The target was holo-[acyl-carrier-protein] synthase from Deinococcus deserti: MIVAVGHDLIEIERIRRMLLREGPRAQKLFAPCELEYAARLSDPTPSLAARFAAKEAFQKVWPRPHGWRDVWVERERTPDGPFPFTPPVLGFTETIAEEMRERGWVAHLTLTHTKEHASAVVVLEER

The starting binder was a nanobody, numbered here sequentially along its chain: QVQLVESGGGLVQAGGSLRLSCVVSGSFSSSDFVGWYRQAPGKQRELVAAIWGEVYSIYVDSVKGRFTISKDNAKKTVYLQMNSLKPEDTADYFCNLVTPTGGDDDVWGQGTQVTVSS

Predicted complex (target, then binder):
């Protein structure tokens, strides 16, 4: 059963301006794994924008306050699959993960971006 | 435990060049986002340039085309090459590091003075 759906759309240029305004302090919005992934890219801003949108989309479905680093986007290698990595998924701090297990909730994520915008959809499901 | 030491400042005539160095002691990774800031007398500290990963760099508009930020991971050093210097570039220059892996450490160096004479 679907509990909630969250969506966020963001201009990638907003992320670039944030990096200019905040400098290295902008890293505080992202989990270490998100920053490590983005650091491998020639332009990290579409990837960071999509991850920012994912955090915003999750905030719209989650009933409790949380920090920017309490939810993040992960990808895993898929050595035997048709693609080199899994689709992106949400990771959580133990506090959030524990409440999700207690409620029987699962979060689903999809991301996309163009040259100018990034978007994320989060579907919260009760199993 | 991370420390930053800036060097390379000095007095230079307008149109000249300087190269600033920021040596990182302690942990330094390719995912670290390192910035150069400057502060002129009576003004707020402002970002000049920053580098992330191997190749991604950002610059404030007033220095684009004149300044280049780079890093050498083996030497744990971040450079700011400043060309076509102008009197308005006169300031104390500081490097800054925020690590992604843990503590909320906002690490600053003590700065290096750049003075551009006309």
């Amino acid at each position: 059963m679907i509990v909630a759906v969250g969506h966020d759309l963001i201009e990638i240029e907003r992320i670039r301006r944030m990096l200019l305004r905040e400098g290295p302090r902008a890293q505080k919005l992202f989990a270490p794994c998100e920053l490590e992934y983005a650091a491998r890219l020639s332009d990290p801003t579409p990837s960071l924008a999509a991850r920012f949108a994912a955090k915003e989309a999750f905030q719209k479905v989650w009933p409790r306050p949380h920090g920017w680093r309490d939810v993040w986007v992960e990808r895993e290698r898929t050595p035997d699959g048709p693609f080199p990595f899994t689709p992106p998924v949400l990771g959580f701090t133990e506090t959030i993960a524990e409440e999700m297990r207690e409620r029987g909730w699962v979060a689903h994520l999809t991301l996309t971006h163009t040259k100018e915008h990034a978007s994320a959809v989060v579907v919260l499901e009760e199993r | 435990q991370v420390q930053l030491v800036e060097s390379g400042g000095g007095l230079v005539q307008a149109g000249g060049s300087l190269r600033l160095s920021c040596v990182v002691s302690g942990s330094f990774s390719s995912s670290d986002f390192v910035g150069w800031y400057r502060q002129a007398p009576g003004k707020q500290r402002e970002l000049v340039a920053a580098i992330w990963g191997e190749v991604y760099s950002i610059y404030v508009d007033s220095v684009k085309g004149r300044f280049t930020i780079s890093k050498d991971n083996a030497k744990k050093t971040v450079y700011l090459q400043m060309n076509s210097l102008k009197p308005e570039d006169t300031a104390d220059y500081f490097c800054n590091l925020v690590t992604p892996t843990g503590g909320d450490d906002d690490v600053w160096g003590q700065g290096t003075q750049v003075t551009v004479s006309s």

The site was largely helical. Target L19, L20, G23 and P24 lay against binder F33, L47 and I58, while target L35, A38, A39, P44 and L48 surrounded binder W52. CDR3 met the target's basic R25 and K28. All structures and outcomes described here were computed, and none was tested experimentally.

The first candidate, D106->W, replaced a CDR3 aspartate that formed a salt bridge with target R25. It was predicted to impair binding severely, and the model found no reliable pose. Losing the charge pair while adding a bulky ring probably accounted for this.

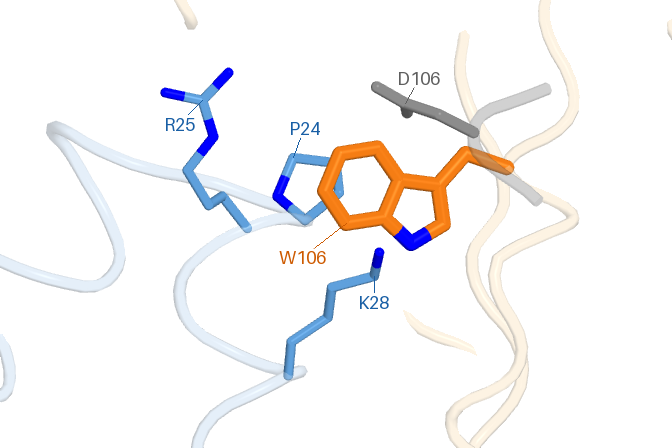
D106->W beside target P24, R25 and K28, with the old side chain in gray, the new one in orange and target residues in blue. Each close-up shows one of several predicted models, with close polar atoms joined by dashes; the text follows the consensus of the predictions, so the two can differ.

P100->V changed a CDR3 proline resting on target L35. Predicted affinity increased, and this candidate became the baseline. Valine reached target P32 as well as L35, and binder D104 gained a salt bridge with target R69. Removing the proline ring may have let the loop settle differently while keeping a nonpolar contact.

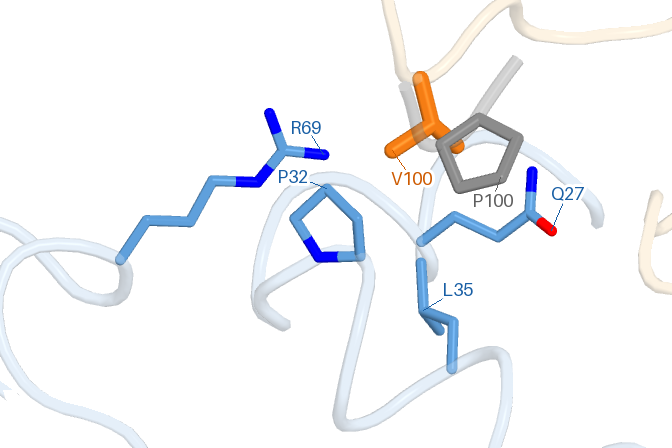
P100->V with target Q27, P32, L35 and R69.

D104->L removed that new salt bridge from a residue that also made a backbone hydrogen bond to target K28. Predicted affinity fell sharply, leaving no dependable pose. Leucine presumably offered nothing to replace the pairing with R69.

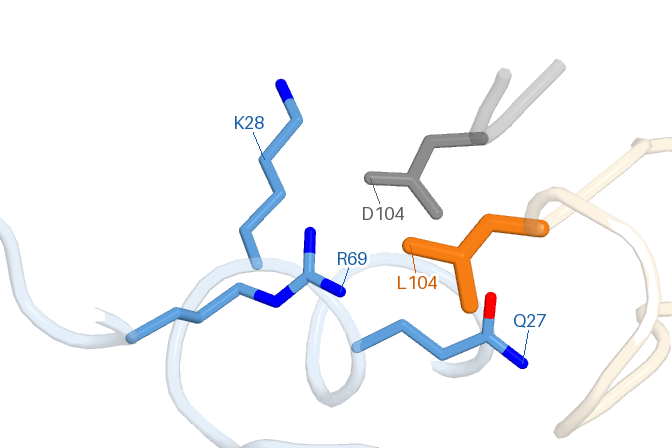
D104->L with target Q27, K28 and R69.

In CDR3, V98 packed against target P24, R25 and K28 and made a backbone hydrogen bond to Q27. With V98->D, the nanobody was far less likely to bind, by the model, and could not be placed with confidence. Despite the basic neighbours, the position probably faced proline and the nonpolar stems of the long side chains, where a carboxylate would be costly to bury.

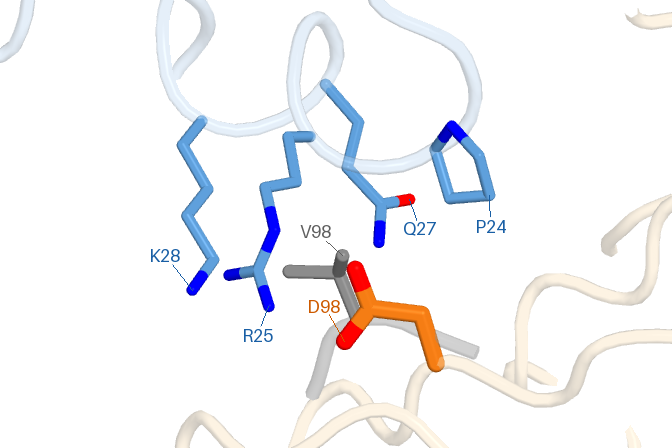
V98->D with target P24, R25, Q27 and K28.

V98->T kept the branched shape at the same contact but exchanged a methyl group for a hydroxyl. It too was expected to hurt badly and gave no credible pose. Such a response to a small change suggested a need for nonpolar character.

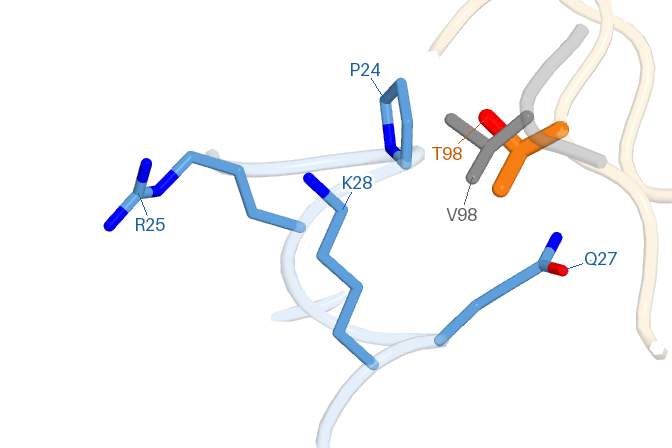
V98->T with target P24, R25, Q27 and K28.

D104->I returned to the aspartate linked to target K28 and R69. Predicted affinity was lower, though the drop was smaller than with leucine. Isoleucine packed on both residues without the polar bonds. Elsewhere, hydrogen bonds from binder F33 to target Q27 and binder Y37 to target E22 disappeared, as did the contact of binder L47 with target G23. Aliphatic packing seemed a poor exchange for the lost bonds.

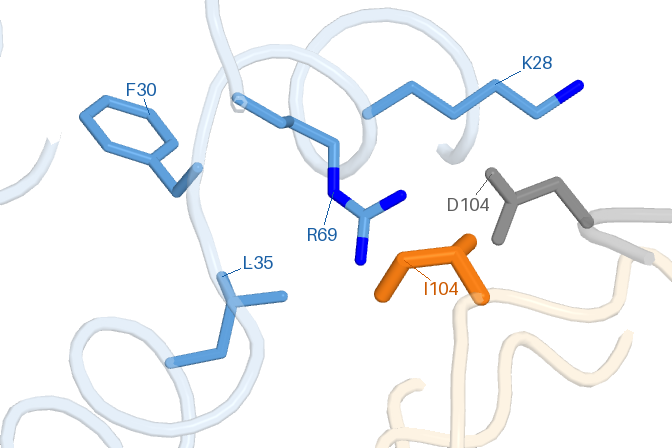
D104->I with target K28, F30, L35 and R69.

F33->W/I58->T/N96->A altered all three CDRs. F33 lay on target L19, G23, P24 and Q27, I58 touched L19 and L20, and N96 grazed P24. The combination was predicted to impair binding greatly, with no trustworthy pose. Crowding by tryptophan or weaker nonpolar packing by threonine was plausible, but the substitutions could not be judged separately.

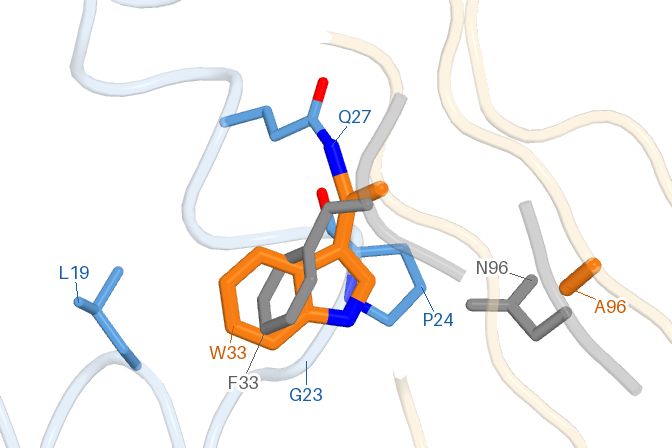
F33->W and N96->A with target L19, G23, P24 and Q27.

Y56->I replaced a CDR2 ring that touched target L19, D43 and P44. Predicted affinity decreased steeply, and the complex was no longer well defined. A short, branched side chain probably could not cover the same surface.

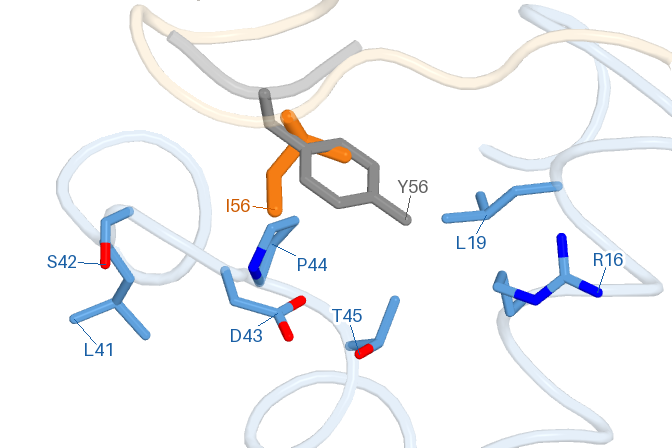
Y56->I, laid onto the earlier design's pose, with target L19, D43, P44 and their neighbours.

F33->R/Y59->H/D104->L changed the ring over target P24, a CDR2 tyrosine that only brushed L20, and the partner of R69. This candidate was much less likely to bind, by the model, and its placement was uncertain. D104->L had been very damaging alone, so little could be inferred about the other two substitutions.

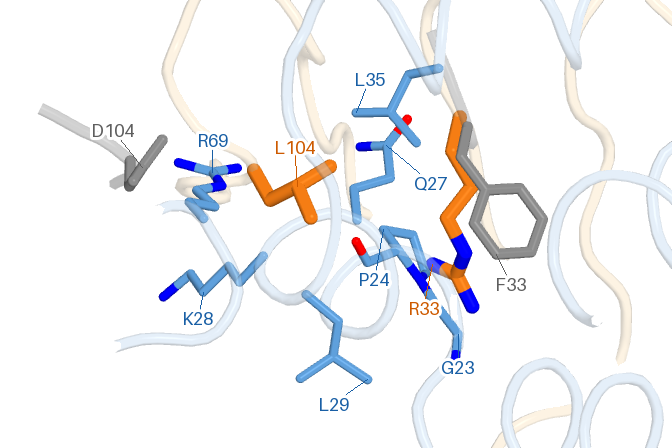
F33->R and D104->L, laid onto the earlier design's pose, with target P24, Q27, K28 and R69.

G35->N added a side chain at a CDR1 glycine in marginal contact with target P24. The predicted loss of affinity was large, and no convincing pose emerged. So faint a contact did not explain the result, although glycine may have left room for the proline or neighbouring binder residues.

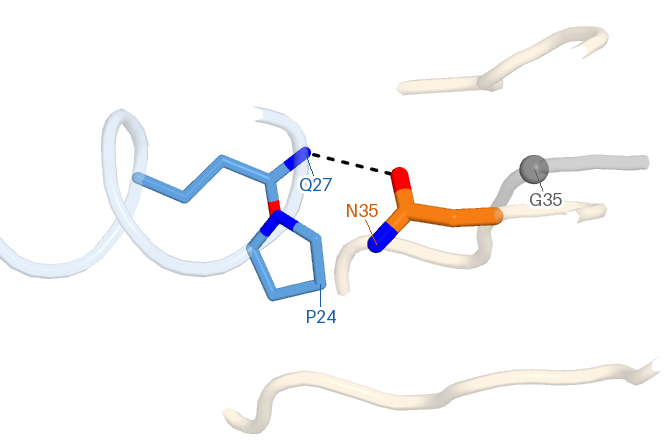
G35->N with target P24 and Q27.

V55->R/I58->L/D106->L changed the residues meeting target S42, the L19 and L20 pair, and R25, respectively. Together they were expected to hurt binding. R55 found no steady partner, L58 kept both leucine contacts, and L106 touched P24 instead of pairing with R25. Binder V100 reached target E36, but binder F33 left L19, and the hydrogen bonds from F33 and Y37 were lost. The missing salt bridge was a likely contributor, though it was not isolated.

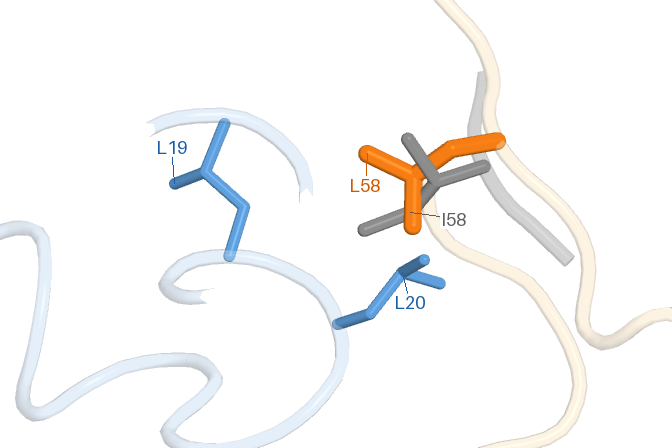
I58->L with target L19 and L20.

Y56->H put a smaller, more polar ring against target L19, D43 and P44. Predicted affinity was far lower, again without a reliable pose. Taken with the isoleucine result, this suggested that tyrosine's size and reach mattered, and that aromaticity alone was insufficient.

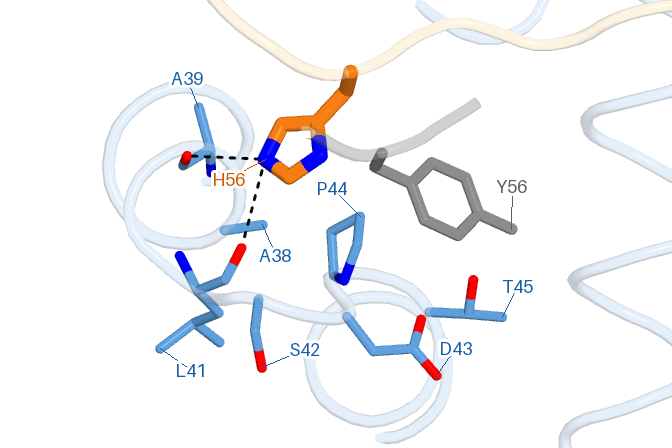
Y56->H with target S42, D43, P44 and T45.

W52->F reduced the CDR2 ring lodged among target L35, A39, P44 and L48. It was predicted to improve binding and joined P100->V in the baseline. Phenylalanine gave up L48 but touched A38, and binder S31 gained contact with target L35. The smaller ring may have seated more comfortably, even though the bond from binder Y37 to target E22 and the contact of binder L47 with target G23 were lost.

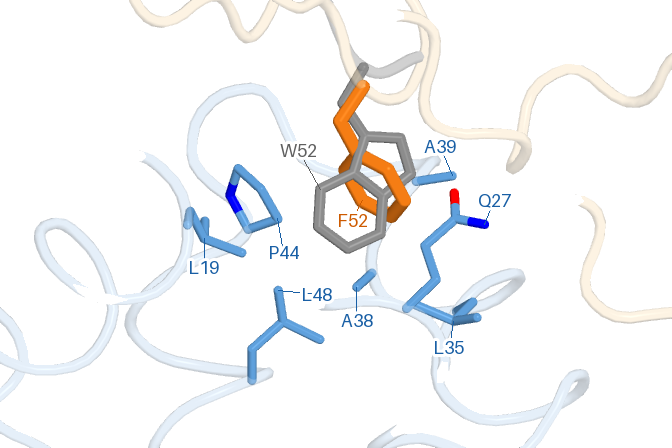
W52->F with target L35, A38, A39, P44 and L48.

F33->I replaced the CDR1 ring spanning target L19, G23, P24 and Q27. Predicted affinity rose, and the substitution was carried forward. Isoleucine no longer reached L19 or G23, but kept the packing on P24 and Q27 and the backbone hydrogen bond to Q27. The contacts alone did not explain the gain, though a compact side chain may have fitted with less strain.

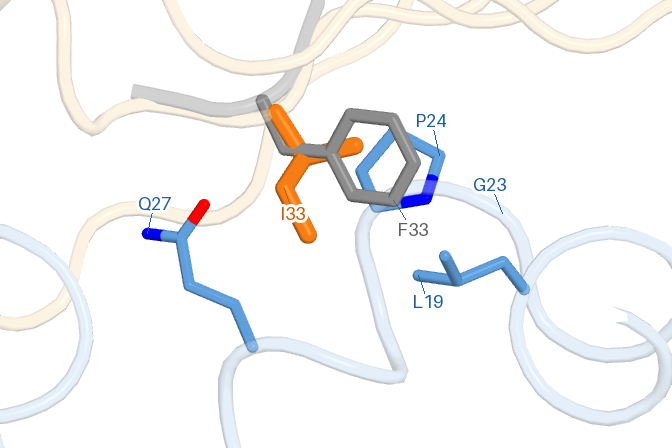
F33->I with target L19, G23, P24 and Q27.

I58->L/V98->L/D104->Y changed the residues lying against target L19 and L20, against P24, R25 and K28, and against K28 and R69, respectively. The combination was expected to help, and all three were retained. L58 added target R16, while L98 preserved valine's contacts. Y104 lost the salt bridge but packed on target Q27, K28 and R69 and hydrogen-bonded to the backbone of F30. A broad ring with a hydroxyl may have compensated for the charge as leucine and isoleucine had not, although no single substitution could be credited.

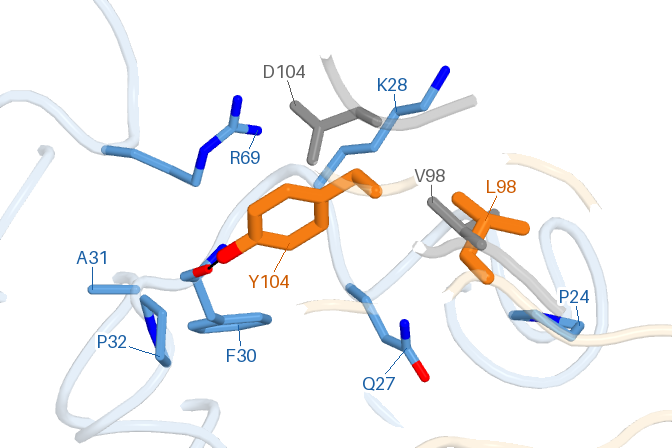
V98->L and D104->Y with target P24, Q27, K28, F30 and R69.

This candidate, carrying F33->I/W52->F/I58->L/V98->L/P100->V/D104->Y, was the best overall, with a confidently modelled interface and much higher predicted affinity than the starting nanobody: QVQLVESGGGLVQAGGSLRLSCVVSGSFSSSDIVGWYRQAPGKQRELVAAIFGEVYSLYVDSVKGRFTISKDNAKKTVYLQMNSLKPEDTADYFCNLLTVTGGYDDVWGQGTQVTVSS

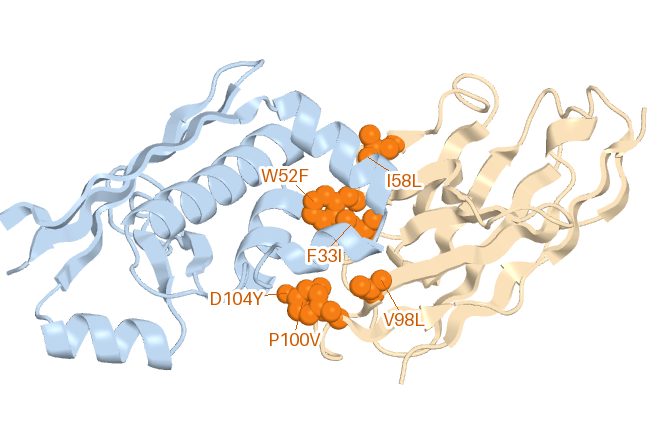
The final complex, with the target in pale blue, the binder in pale orange and side chains that differ from the start as orange spheres.

The predictions favored moderately sized nonpolar side chains at the centre of this interface: isoleucine at binder position 33 and valine or leucine at 98, both against target P24 and both with backbone hydrogen bonds to Q27. They also favored phenylalanine at 52 among target L35, A38, A39 and P44, valine at 100 beside P32 and L35, and leucine or isoleucine at 58 over L19 and L20. Around this core, they supported keeping binder Y56 against target P44 and binder D106 paired with R25. Position 104 suited residues able to make polar bonds, either aspartate or, in combination, tyrosine. The changes to avoid, by the model, were polar residues at 98, aliphatic ones at 104, isoleucine or histidine at 56, tryptophan at 106 and asparagine in place of G35.